# Tuning a minibinder for a Pseudobacteroides esterase domain

The target, an SGNH hydrolase-type esterase domain-containing protein from Pseudobacteroides: MTKQDINDSIQRVDEHHIERHEHFLNFKINNKIDLLFIGDSITRRWLEVPHLWEAYFSKYNSANFGVGADTIQNLKWRILNGELDDIQPKVVVVLIGTNNLAHYSAEEVFQGIEGILDIFKEKLPNSKIILMGLLPRDPDEECSDYISKVTDVNKKLHKLSKERNLIFLDIGKEFIIENNKVNRSLMEDGLHLIEPGYVIWGDIIGPIIRDNF

The starting minibinder, 93 residues long: QRRSDRERRLREARELLQEVFGGNPDDPRAQRFLDRLERAAERNPAAIASALRRLRRGGRRYSDDNFGDFQDDLLTYLRSLLPPRAFDDLFRR

The target site combines helices and loops, with a mixture of charges. One helix presents Glu15, His16 and Glu19, and another Arg44 and Arg45. Loops supply the N-terminal stretch, His103, Asp189 and an acidic run from Asp140 to Glu142. The binder meets this surface mainly through its helix 4.

All structures and binding outcomes here come from computation, and none is a measurement. Each mutant is compared with the working design, the best one so far.

## 1. What does Leu75Ile do in helix 4?

Result: Predicted binding is far weaker, so leucine stays.

Binder Leu75 rests against target His16. With isoleucine, the binder cannot be placed reliably. The two side chains are equally hydrophobic, so shape probably matters: isoleucine branches closer to the backbone.

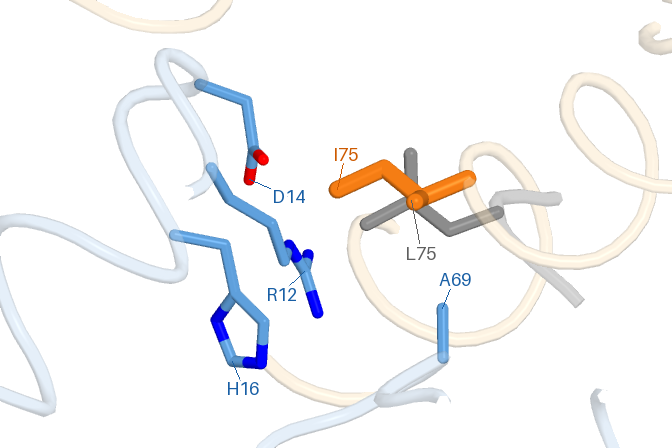
Leu75Ile, with the old side chain in gray, the new one in orange, and target Arg12, Asp14, His16 and Ala69 in blue. The close-ups each come from a single predicted structure, whose polar contacts are dashed; some don't hold up in repeat predictions, and the text doesn't count them.

## 2. How does Leu81Lys fare at the end of helix 4?

Result: Predicted affinity is higher, and this mutant becomes the working design.

The leucine only grazes target Glu142, whereas lysine forms salt bridges with Glu141 and Glu142. A positive charge plausibly suits this acidic loop, even though binder Asp72 loses its bridge to target Arg45.

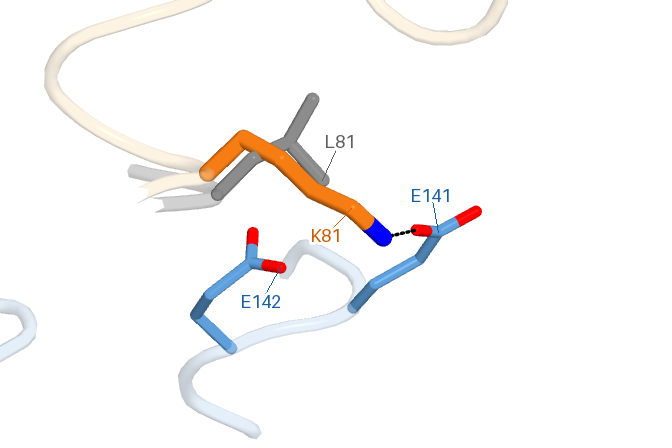
Leu81Lys beside target Glu141 and Glu142.

## 3. What about Lys81Arg?

Result: Predicted binding is essentially unchanged, and lysine is kept.

Arginine makes the same salt bridges to target Glu141 and Glu142, suggesting that either long, positive side chain can serve.

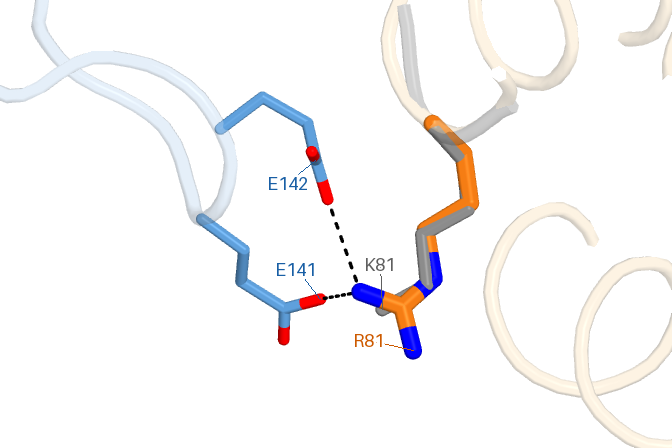
Lys81Arg with target Glu141 and Glu142.

## 4. What happens with Ser80Ile/Lys81Val?

Result: Predicted affinity is about the same, so neither change is adopted.

Binder Ser80 hydrogen-bonds to target Arg137 and, through its backbone, His103. Isoleucine instead leans on target Asp140, while valine makes no lasting contact. The new packing may offset the losses; in this combination, at least, the lysine's salt bridges are dispensable.

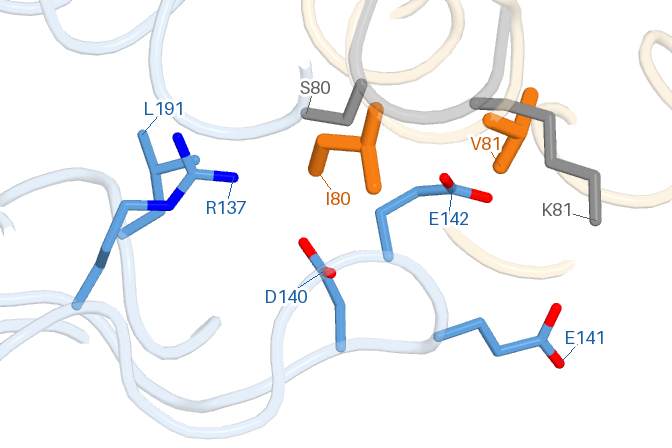
Ser80Ile/Lys81Val near target Arg137, Asp140, Glu141 and Glu142.

## 5. What does Gln71Asn do in helix 4?

Result: The mutant is predicted to bind much worse and is dropped.

Binder Gln71 lies against target His16, which asparagine, one carbon shorter, hardly reaches. The binder's helix 2 also loses contact with target Val13 and Glu19. Glutamine's particular length and shape may help seat this region.

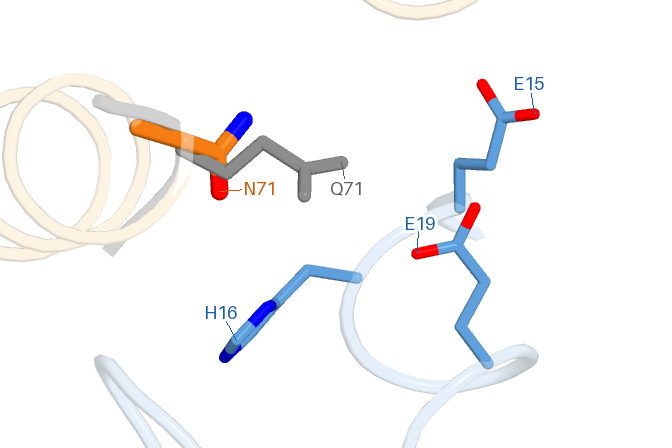
Gln71Asn alongside target Glu15, His16 and Glu19.

## 6. How does Leu82Val fare in the loop after helix 4?

Result: Predicted binding is stronger, and valine joins the working design.

Both residues hydrogen-bond to target His103 through their backbone, so the local contact does not explain the gain. Elsewhere, binder Phe33 now meets target Glu15, and the backbone of binder Gly68 bonds to target Arg44, perhaps reflecting a subtle adjustment in fit.

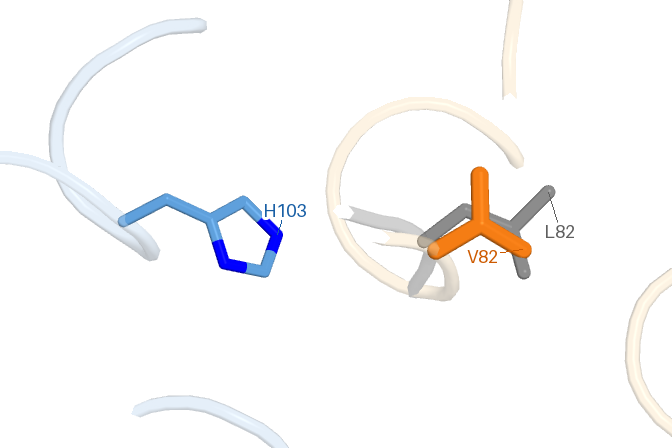
Leu82Val next to target His103.

## 7. What follows from Phe87Arg in helix 5?

Result: Predicted affinity is far lower, and phenylalanine remains.

Binder Phe87 only brushes target Arg12, Asp14 and Ala69. Arginine finds no stable partner, and the binder shifts, its Arg32 and Phe33 losing target Glu15. The aromatic ring may support the binder's own structure in a way that a charged side chain cannot.

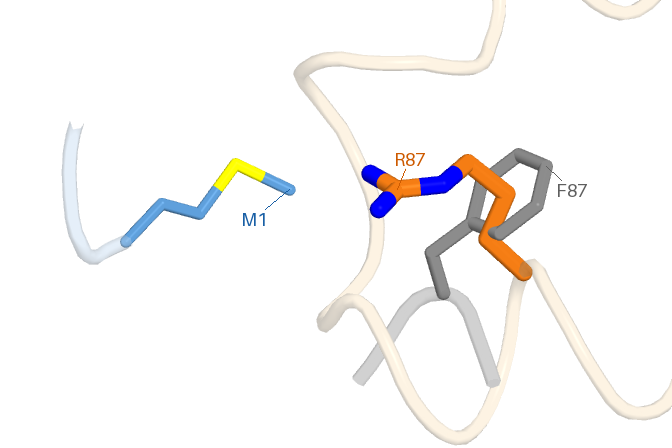
Phe87Arg with target Met1, the old binder overlaid on the new pose.

## 8. What does Tyr77Lys do in helix 4?

Result: Predicted binding is much weaker, so tyrosine stays.

Binder Tyr77 both hydrogen-bonds to target Asp189 and packs against it. Lysine offers a salt bridge but loses the packing, and binder Arg54 loses its bond to the Asp189 backbone. Charge pairing appears to be a poor substitute for the ring here.

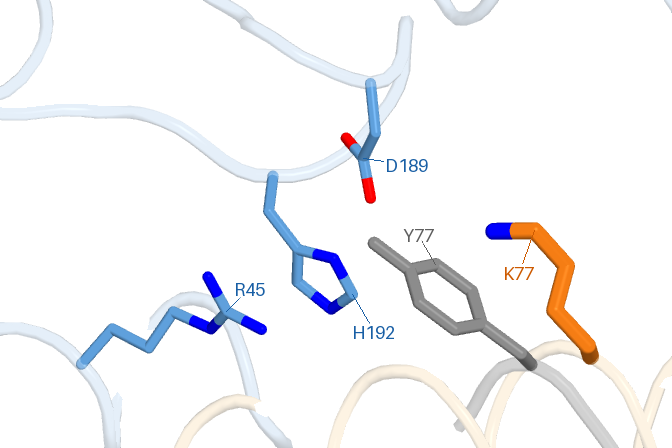
Tyr77Lys among target Arg45, Asp189 and His192.

## 9. How does Arg54Lys/Gln71His fare?

Result: This pair is predicted to bind far worse and is set aside.

In binder helix 3, lysine loses arginine's hydrogen bond to the backbone of target Asp189. Binder His71 still touches target His16 and adds a hydrogen bond to Asp14. Either change could be responsible, and the new bond does not rescue the pair.

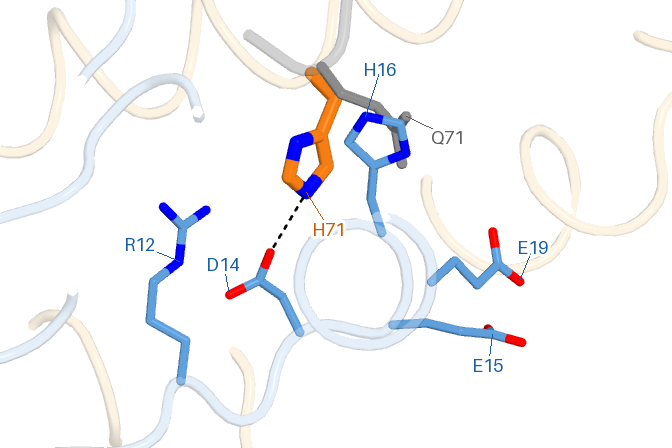
Gln71His near target Asp14, Glu15, His16 and Glu19.

## 10. What happens with Lys81Phe/Phe91Tyr?

Result: Predicted affinity is much lower, and neither change is kept.

Binder Phe81 trades salt bridges for packing against target Glu141. In helix 5, binder Tyr91 keeps contact with target Asp14 and adds Val13. Mutant 4 tolerates losing the same bridges, so a bulky ring by the acidic loop, or tyrosine's added hydroxyl, may be the problem.

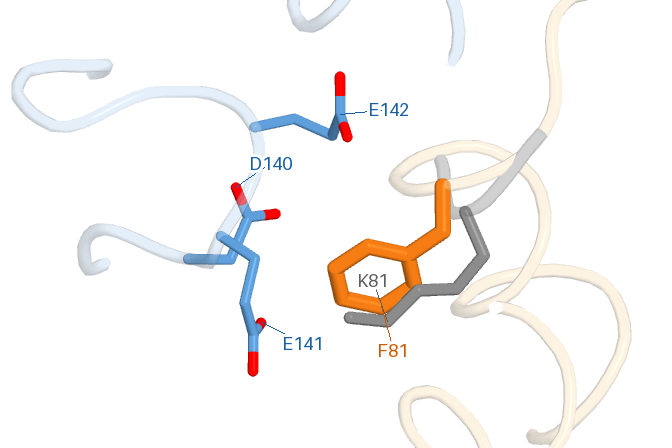
Lys81Phe beside target Asp140, Glu141 and Glu142.

## 11. What does Arg79Glu do in helix 4?

Result: Predicted binding is far weaker, and arginine is retained.

Binder Arg79 sits near target Arg12, so a negative charge might seem attractive. But it also hydrogen-bonds to target Asn74 and the Ala69 backbone, and lies against Thr71 and Asn99. Glutamate yields no reliable binding arrangement, plausibly because it is shorter and its side chain cannot donate hydrogen bonds.

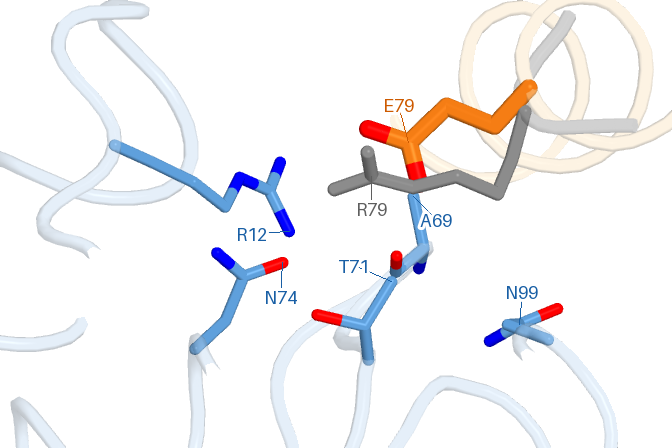
Arg79Glu among target Arg12, Ala69, Thr71, Asn74 and Asn99.

## 12. How does Phe33Tyr/Leu75Gln fare?

Result: The mutant is predicted to bind much worse, leaving the working design as it is.

In binder helix 2, tyrosine loses phenylalanine's contact with target Glu15. Binder Gln75 exchanges packing against target His16 for a hydrogen bond to Asp14. This fits a preference for leucine's nonpolar shape, although the two changes cannot be separated.

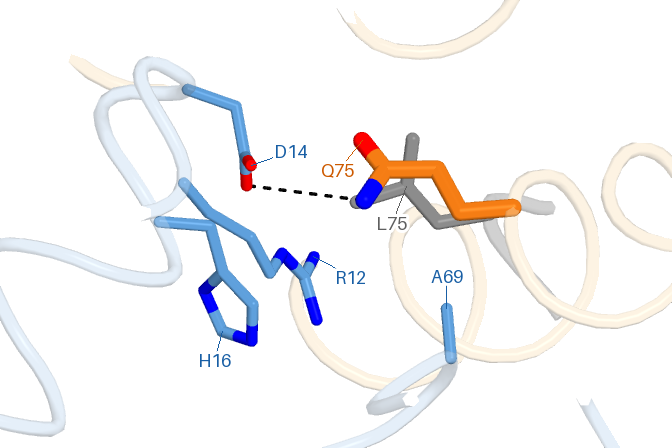
Leu75Gln with target Arg12, Asp14, His16 and Ala69.

## 13. What follows from Arg85Glu/Asp88Asn in helix 5?

Result: Predicted affinity is higher, and both changes are carried forward.

The old residues only skim the target's N-terminal stretch. Binder Glu85 now hydrogen-bonds to the backbone of target Gln4, and binder Asn88 to that of target Gln11 and Val13, also resting against Val13. Unlike aspartate's side chain, asparagine's can donate hydrogen bonds as well as accept them. That may help, but the credit belongs to the pair.

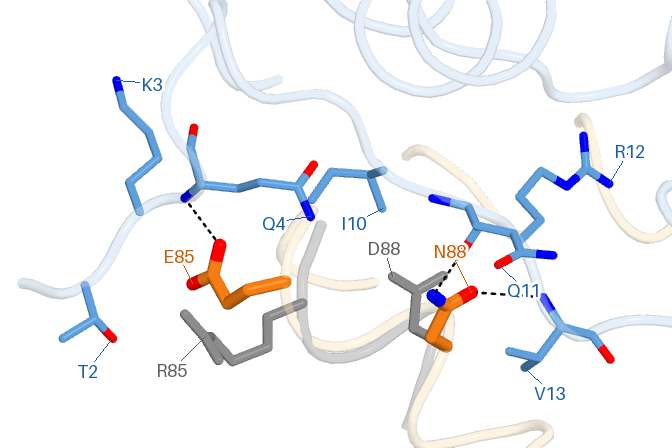
Arg85Glu/Asp88Asn along the target stretch that includes Gln4, Gln11 and Val13.

## 14. What happens with Arg79Tyr/Asn88Asp?

Result: Predicted binding is much weaker, and the pair is discarded.

The binder has no dependable placement, so its new contacts are unknown. Tyrosine probably cannot reproduce arginine's bonds to target Ala69 and Asn74, while aspartate removes the amide beside target Gln11 and Val13. Either or both could matter.

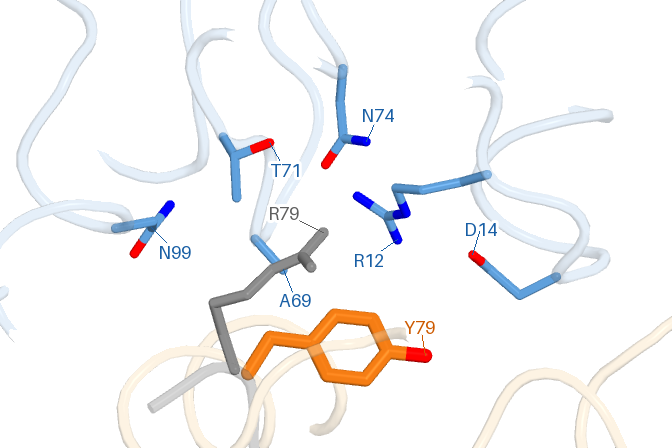
Arg79Tyr near target Arg12, Ala69, Thr71, Asn74 and Asn99.

## 15. What does Arg93Glu do at the binder's C-terminus?

Result: Predicted affinity holds about steady, and arginine stays.

Neither side chain keeps a lasting contact with the target, which probably explains why reversing the charge matters so little.

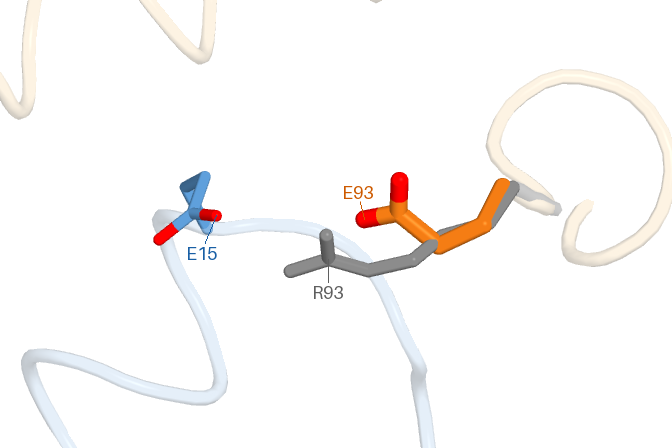
Arg93Glu shown with target Glu15.

## What this target wants from a binder

The best design is mutant 13, which carries Leu81Lys/Leu82Val/Arg85Glu/Asp88Asn. It is predicted to bind far better than the starting design, with a confidently modelled interface.

Its sequence: QRRSDRERRLREARELLQEVFGGNPDDPRAQRFLDRLERAAERNPAAIASALRRLRRGGRRYSDDNFGDFQDDLLTYLRSKVPPEAFNDLFRR

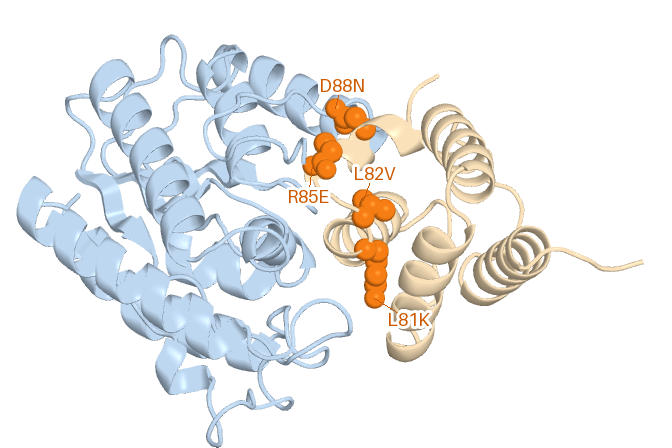
The final complex, with the target in pale blue, the binder in pale orange and the side chains that differ from the start as orange spheres.

The predictions favor keeping the heart of binder helix 4 intact. That means glutamine at 71 and leucine at 75 against target His16, a hydrogen-bonding aromatic ring at 77 against target Asp189, and arginine at 79 reaching target Ala69 and Asn74. Binder Phe87 also seems worth keeping despite its light contact.

The predicted gains come from the end of that helix onward. They favor lysine or arginine at binder position 81 facing target Glu141 and Glu142, though that charge is not essential, and valine at 82. In helix 5, they favor Glu85 and Asn88 together, bonding to the target's N-terminal backbone.

The predictions argue against even conservative changes such as Gln71Asn and Leu75Ile, against replacing the binder's rings at 77 or 87 with positive side chains, and against reversing Arg79 merely because a like charge lies nearby.